An arginine on a strand of the target, an alkylphosphonate utilization protein from Flavobacteriaceae, meets the starting nanobody in three ways: by salt bridge, by backbone hydrogen bonds and by packing against an aromatic ring.

Target: EDDENKVIHRDVNGVILSTGDSVVLIKDLKVKGSSMVAKQGTSVRNIRLDHENAEYIEGRVDGQTIVIITQYVKKI

Starting nanobody: QVQLQESGGGLVQPGGSLRLSCAASGDISSFFAMGWYRQSPGKQRELVATIFRRGVTVHVYSVKGRFTISRENAKNAWYLQMNSLKPEDTGVYYCHAEDYQGAESWGQGTQVTVSS

Predicted complex (target, then binder):
Amino acid sequence: EDDENKVIHRDVNGVILSTGDSVVLIKDLKVKGSSMVAKQGTSVRNIRLDHENAEYIEGRVDGQTIVIITQYVKKI
Amino acid sequence: QVQLQESGGGLVQPGGSLRLSCAASGDISSFFAMGWYRQSPGKQRELVATIFRRGVTVHVYSVKGRFTISRENAKNAWYLQMNSLKPEDTGVYYCHAEDYQGAESWGQGTQVTVSS
Repeated sequence: EDDENKVIHRDVNGVILSTGDSVVLIKDLKVKGSSMVAKQGTSVRNIRLDHENAEYIEGRVDGQTIVIITQYVKKI
Repeated sequence: QVQLQESGGGLVQPGGSLRLSCAASGDISSFFAMGWYRQSPGKQRELVATIFRRGVTVHVYSVKGRFTISRENAKNAWYLQMNSLKPEDTGVYYCHAEDYQGAESWGQGTQVTVSS
């Protein structure tokens, strides 16, 4: 079953996010399954959208793909 | 290789203000990010503020509302306006830049001391 509805991702300021965008973290994020903490101010380049969930994007930090809540980023 | 040089540090009383400047040896319009870090005695270097090429800024919680990062592309420089300074702001402040390839440049640091 295909879902034809477009899921729209927005940063903390309501700015629309697209795959390939870069974002900056506005708070520290603990990375699930790792001892790593992604610090406030870390940029995350070439994000991917979670096309099923408007709340989530993915990006690489220190060689790991992490899931990020869109309200914790600003598009840069 | 781009070289960065800080200026504007010094000794100031609590509640005072300073303006730090970072001069780059090359064109800053191509940088991905330009920022300020600081290192207090006995602590790790920490982010203070960053401005990205398209003008988005981040200020860490401890300085939000007191410090303001800005830039002047025509002068190849960016700045940190520091108001309402507290003794906890004492440290060595470094300007920092990152290009689109991830290469980083650091200044040599400028001392800021907030003391009565």

Numbering runs sequentially along each chain, with no antibody scheme. The arginine is Arg45, held by the binder's CDR3 and by Phe32 in CDR1, while CDR2 lies across the target's Val24, Gln40, Ser43, Lys74 and Ile76. All structures and binding effects here are computed predictions, not experimental findings. Substitutions are always in the binder, and the parent sequence is the best design so far.

## Mutant 1: F31L, Y100F, A103R

Phe31 and Ala103 have no steady target contact, while Tyr100 hydrogen-bonds to the target's Arg45 through its backbone. Binding is predicted to be favoured, and this becomes the parent sequence. Phe100 keeps the bond, Leu31 and Arg103 make no lasting contact, and the binder's Val60 now packs against the target's Gln40. No single substitution clearly explains the gain.

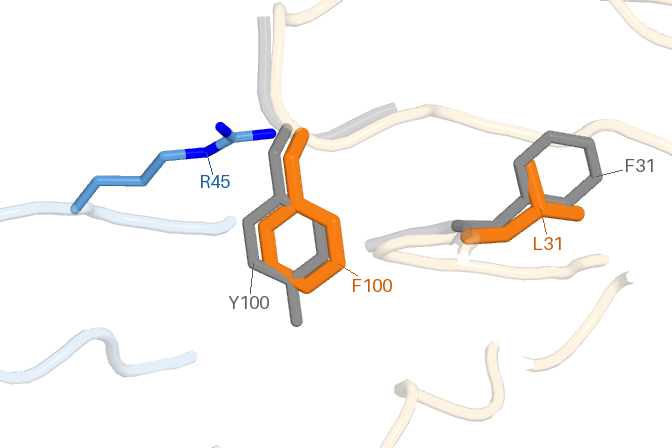
Y100F and F31L with Arg45, showing old side chains in gray, new ones in orange and target residues in blue. These views use one predicted model apiece and draw its polar contacts as dashes; the discussion ignores those that don't recur across predictions.

## Mutant 2: T57S, V58I, E98G

Thr57 makes a backbone hydrogen bond to the target's Lys74, Val58 rests on its Val24 and Gln40, and Glu98 forms the salt bridge with Arg45. Predicted affinity falls sharply, and no reliable complex emerges. Glycine cannot pair with arginine, which is a plausible cause, though the other substitutions may contribute.

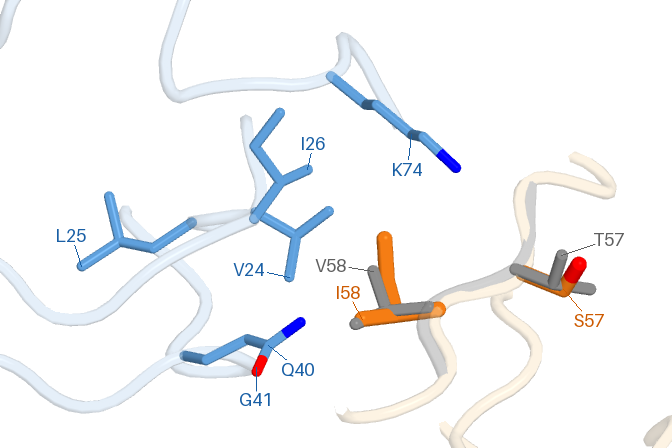
V58I and T57S overlaid on the parent's pose, near Val24, Gln40 and Lys74.

## Mutant 3: F32I, E98S

Phe32 lies against the target's Ser22, Ser43, Arg45 and Ile76, and Glu98 pairs with Arg45. The parent sequence is expected to be much the better binder. The mutant finds no convincing placement, perhaps because Arg45 loses both a ring and a countercharge.

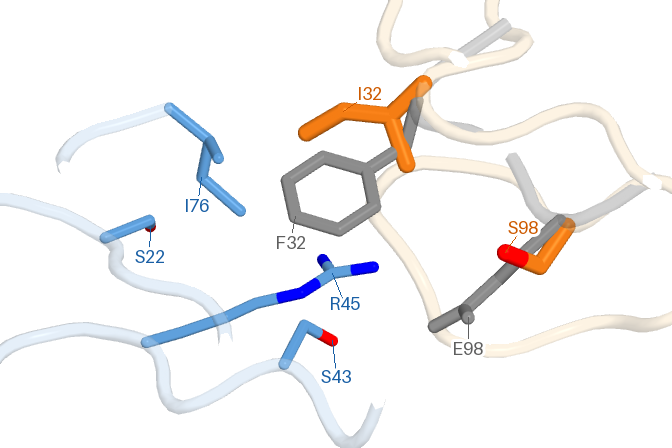
F32I and E98S overlaid on the parent's pose, with Ser22, Ser43, Arg45 and Ile76.

## Mutant 4: F32V

This time Phe32 alone changes, in the same patch beside Arg45. The computed effect is strongly destabilizing, leaving the binding mode undefined. Valine is hydrophobic too, so the position probably needs the reach and flat face of a ring, which can stack against arginine.

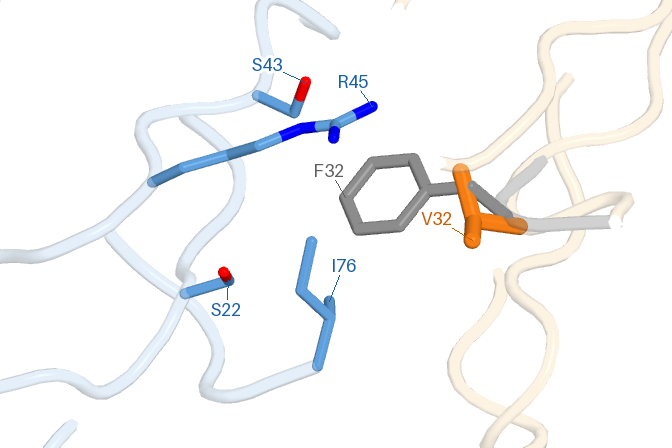
F32V overlaid on the parent's pose, with Ser22, Ser43, Arg45 and Ile76.

## Mutant 5: F32D, V56Y, E98N

Phe32 and Glu98 both meet Arg45, while Val56 packs against the target's Lys74 and Ile76. The interaction is predicted to be heavily disfavoured, with no dependable pose. Losing the ring may be enough, and an acid at 32 does not rescue this combination.

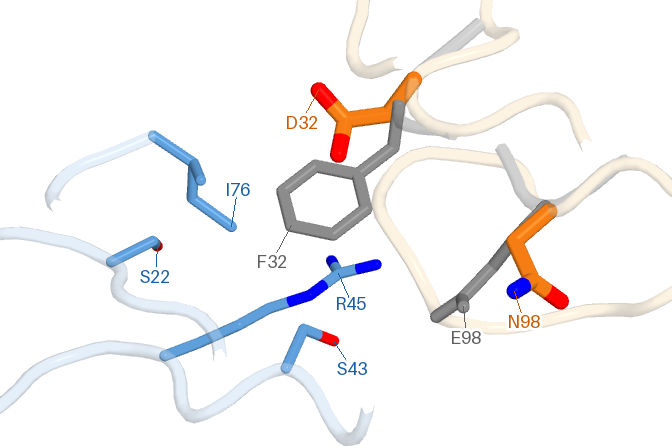
F32D and E98N overlaid on the parent's pose, with Ser43, Arg45 and Ile76.

## Mutant 6: G102E

Gly102 in CDR3 only grazes the target's Arg45. Predicted affinity is roughly maintained, and the parent sequence stays. Glu102 packs against the arginine without forming a salt bridge, so there seems to be room here but little reward for charge.

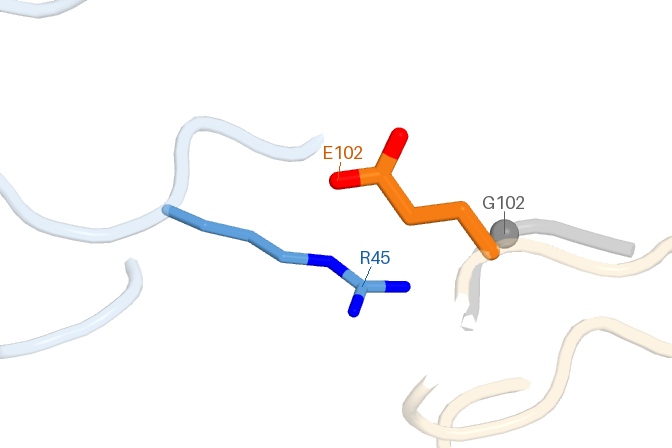
G102E beside Arg45.

## Mutant 7: F32E, V56M, T57Q

Phe32 covers the patch by Arg45, Val56 touches the target's Lys74 and Ile76, and Thr57 bonds to Lys74. The parent sequence should bind far better, by prediction, and the mutant cannot be placed with confidence. The missing ring is again the likely problem, obscuring any effect of the CDR2 substitutions.

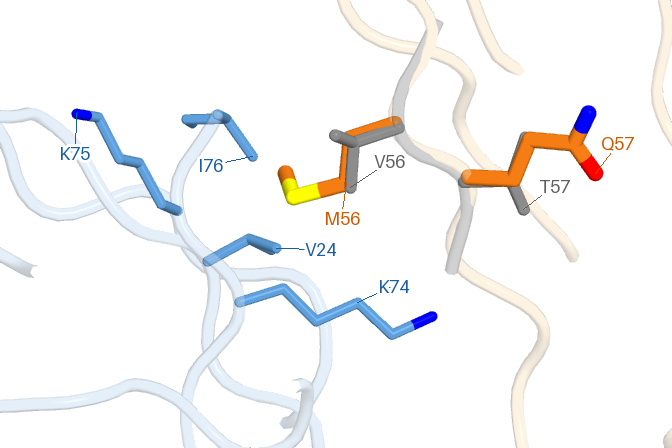
V56M and T57Q overlaid on the parent's pose, near Lys74, Lys75 and Ile76.

## Mutant 8: V58F, Q101S

Val58 touches the target's Val24 and Gln40, and Gln101 just brushes Arg45. The pair is modelled as stabilizing, and both pass into the parent sequence. Phe58 keeps the valine's contacts and extends to Ile26 and Gly41, although the binder's His59 loses its backbone bond to Gln40. Ser101 remains peripheral, so fuller hydrophobic packing at 58 is the likelier explanation, though it is not tested alone.

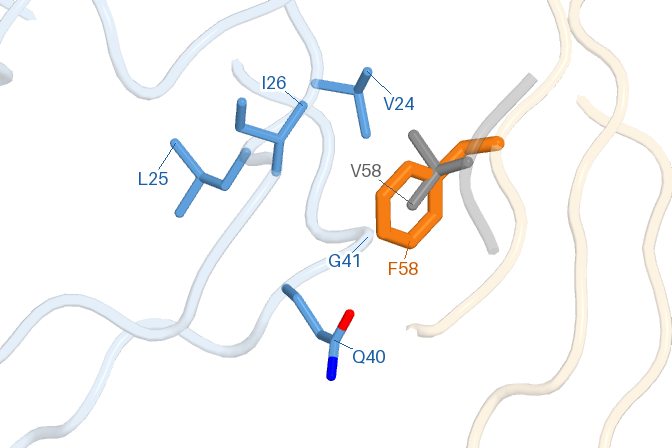
V58F with Val24, Ile26, Gln40 and Gly41.

## Mutant 9: V56D, F58Q, G102Q

Val56 sits on the target's Lys74 and Ile76, Phe58 spans Val24, Ile26, Gln40 and Gly41, and Gly102 hardly reaches Arg45. Binding is predicted to be strongly disfavoured, and no trustworthy complex forms. Making both CDR2 positions polar probably costs hydrophobic packing that an acid near lysine cannot repay.

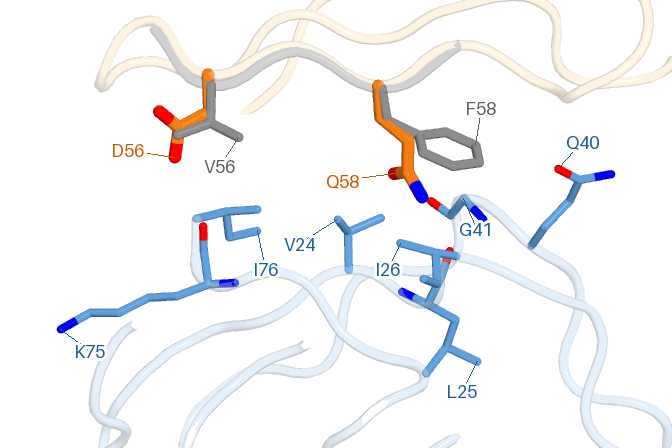
F58Q and V56D overlaid on the parent's pose, near Val24, Ile26, Gln40 and Ile76.

## Mutant 10: V56N, F100L

Val56 packs against the target's Lys74 and Ile76, and Phe100 bonds to Arg45 through its backbone. Computed affinity drops steeply, and the pose becomes uncertain. Leucine could still offer that backbone bond, so suspicion falls on the polar asparagine beside Ile76.

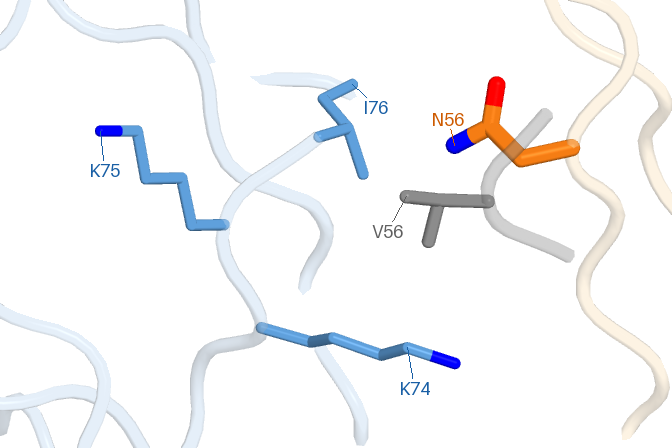
V56N with Lys74, Lys75 and Ile76.

## Mutant 11: F58V, E98T, F100E

Phe58 covers the target's Val24 and Ile26, while Glu98 and Phe100 hold Arg45. The parent sequence is expected to outperform this mutant by a wide margin, and no settled pose appears. Valine at 58 supported a complex earlier, which suggests that the CDR3 changes add damage and that Glu100 cannot stand in for Glu98.

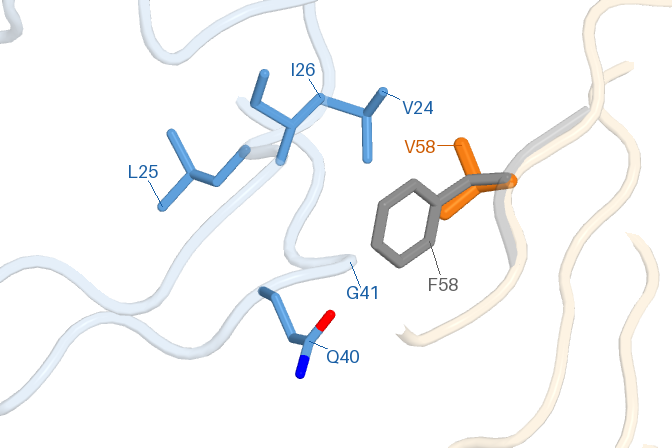
F58V overlaid on the parent's pose, with Val24, Ile26, Gln40 and Gly41.

## Mutant 12: F32Y, D99Y

Phe32 contacts the target's Ser22, Ser43, Arg45 and Ile76, and Asp99 makes a backbone hydrogen bond to Arg45. The pair is predicted to destabilize binding. Tyr32 stays against Ser43 and Arg45 and hydrogen-bonds to Ser43, but leaves Ser22 and Ile76, while Tyr99 loses the backbone bond. A ring at 32 seems to preserve the pose, and either substitution could cause the decline.

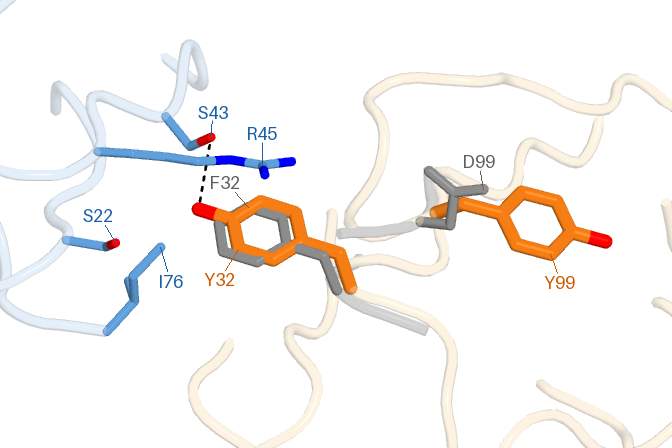
F32Y and D99Y with Ser22, Ser43, Arg45 and Ile76.

## Mutant 13: D99Q

Asp99, with its backbone bond to Arg45, now changes alone. The modelled interaction is disfavoured. Gln99 scarcely reaches the arginine, the binder's Phe32 slips off Ser22, and its Arg54 loses a hydrogen bond that the parent makes to the backbone of the target's Ile76. Aspartate may shape the loop so that its backbone meets Arg45.

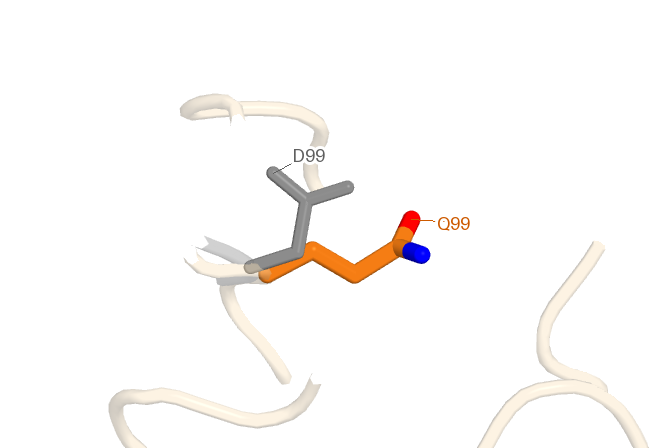
D99Q, with no target residue close enough to be drawn.

## Mutant 14: F58Y

Phe58 lies over the target's Val24, Ile26, Gln40 and Gly41. Predicted affinity decreases greatly. Tyr58 keeps all that packing and adds hydrogen bonds to Gln40 and the Ile26 backbone, while the binder's Arg54 loses its bond to Ile76. These contacts hardly explain so large a loss; accommodating the hydroxyl may cost solvation or shift CDR2.

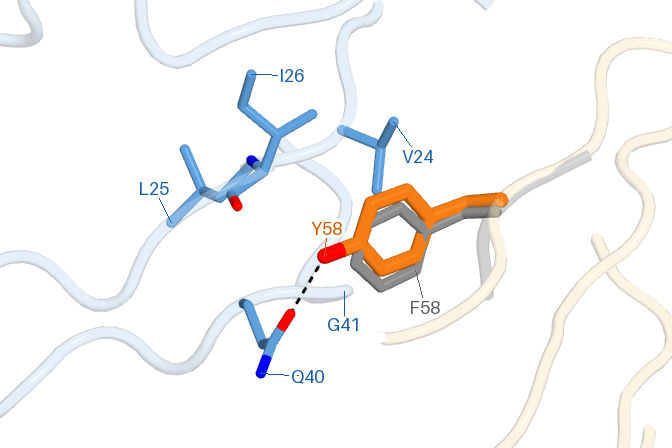
F58Y with Val24, Ile26, Gln40 and Gly41.

## Mutant 15: F52Y, F100I

Phe52 packs against the target's Val24, Ser43 and Ile76, and Phe100 bonds to Arg45. The mutant is expected to roughly match the parent sequence, which is retained. Tyr52 loses Ser43 but keeps both hydrophobic partners, and Ile100 preserves the backbone bond, which apparently needs no ring.

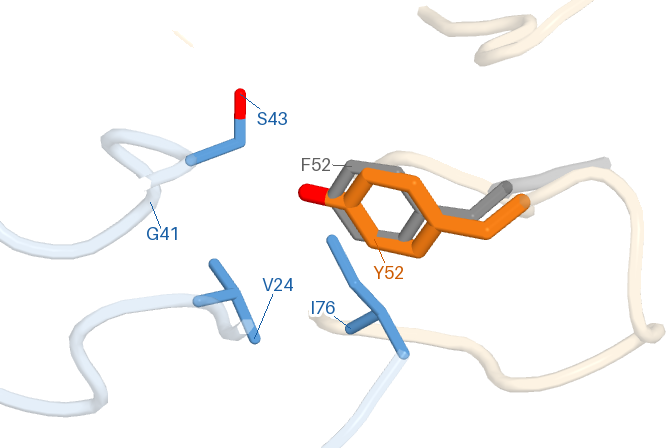
F52Y with Val24, Gly41, Ser43 and Ile76.

## Mutant 16: G102Y

Gly102 sits at the fringe of the target's Arg45. The substitution is computed to stabilize binding and joins the parent sequence. Tyr102 packs against the arginine. Since glutamate did so without benefit, the gain probably comes from the aromatic face, which suits a flat, positively charged guanidinium group.

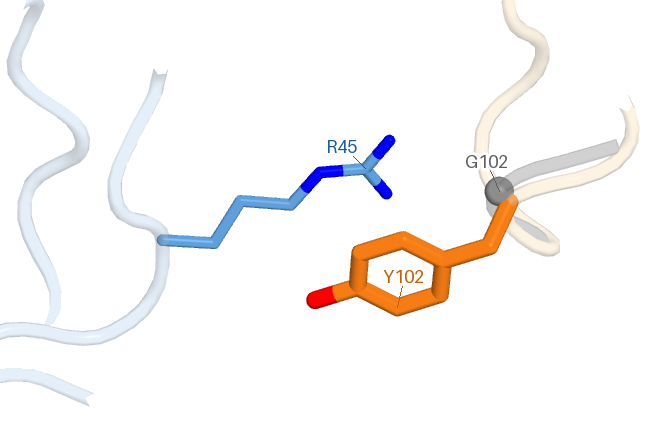
G102Y beside Arg45.

## Mutant 17: R54S, F58Y, Y102L

Arg54 bonds to the backbone of the target's Ile76 while lying near the like-charged Lys75, Phe58 covers Val24 and Ile26, and Tyr102 rests on Arg45. Binding is predicted to be severely disfavoured, with no credible placement. F58Y was costly alone, and losing Arg54's bond and the ring at 102 may compound it.

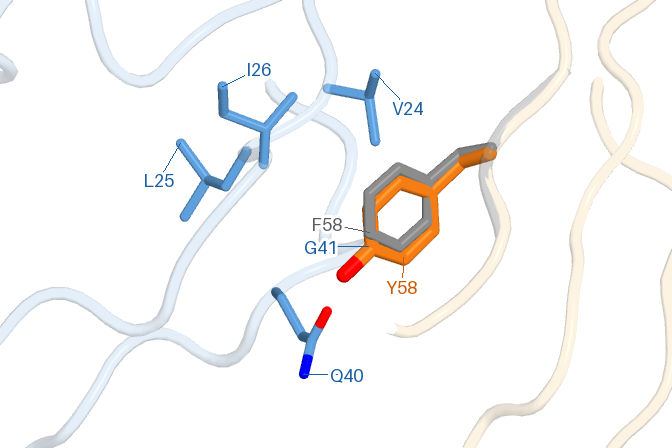
F58Y overlaid on the parent's pose, with Val24, Ile26, Gln40 and Gly41.

## Mutant 18: T57N, F58L

Thr57 makes its backbone bond to the target's Lys74, and Phe58 spans Val24, Ile26, Gln40 and Gly41. Modelled affinity falls markedly. Asn57 keeps the bond, but Leu58 reaches only Ile26, and the binder's Leu47, Phe52 and Val60 come away from Gly41, Ser43 and Gln40, respectively. The ring at 58 probably helps seat this whole face.

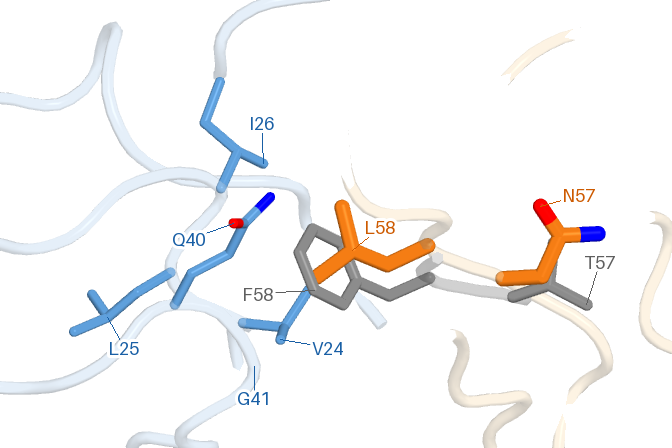
F58L and T57N with Val24, Ile26, Gln40 and Gly41.

## What the target wants

The best design is mutant 16, carrying F31L, V58F, Y100F, Q101S, G102Y and A103R. It is predicted to bind far better than the starting nanobody, with a confidently modelled interface.

Final sequence: QVQLQESGGGLVQPGGSLRLSCAASGDISSLFAMGWYRQSPGKQRELVATIFRRGVTFHVYSVKGRFTISRENAKNAWYLQMNSLKPEDTGVYYCHAEDFSYRESWGQGTQVTVSS

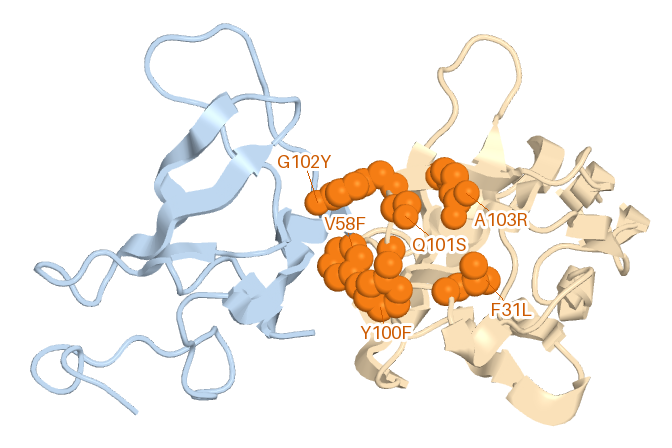
The final complex, with the target in pale blue, the binder in pale orange and side chains that differ from the start as orange spheres.

The predictions favour surrounding the target's Arg45 with the binder's Phe32 and Tyr102, a salt bridge from Glu98, and backbone bonds from Asp99 and residue 100, which can be aromatic or isoleucine. Every mutant lacking Glu98 fares badly, though none changes it alone.

In CDR2 they favour hydrophobic side chains: Phe58 over the target's Val24, Ile26, Gln40 and Gly41, an aromatic at 52 against Val24 and Ile76, and probably valine at 56, likewise never changed alone. Hydrogen bonds from Arg54 to Ile76, Thr57 to Lys74 and framework Tyr61 to Gln40 complete the interface, along with packing from Leu47 and Val60.

The predictions argue against removing the ring at 32, replacing Asp99, putting polar residues at 56, or exchanging Phe58 for tyrosine or a smaller side chain. On this surface, extra hydrogen bonds appear to count for less than well-seated rings.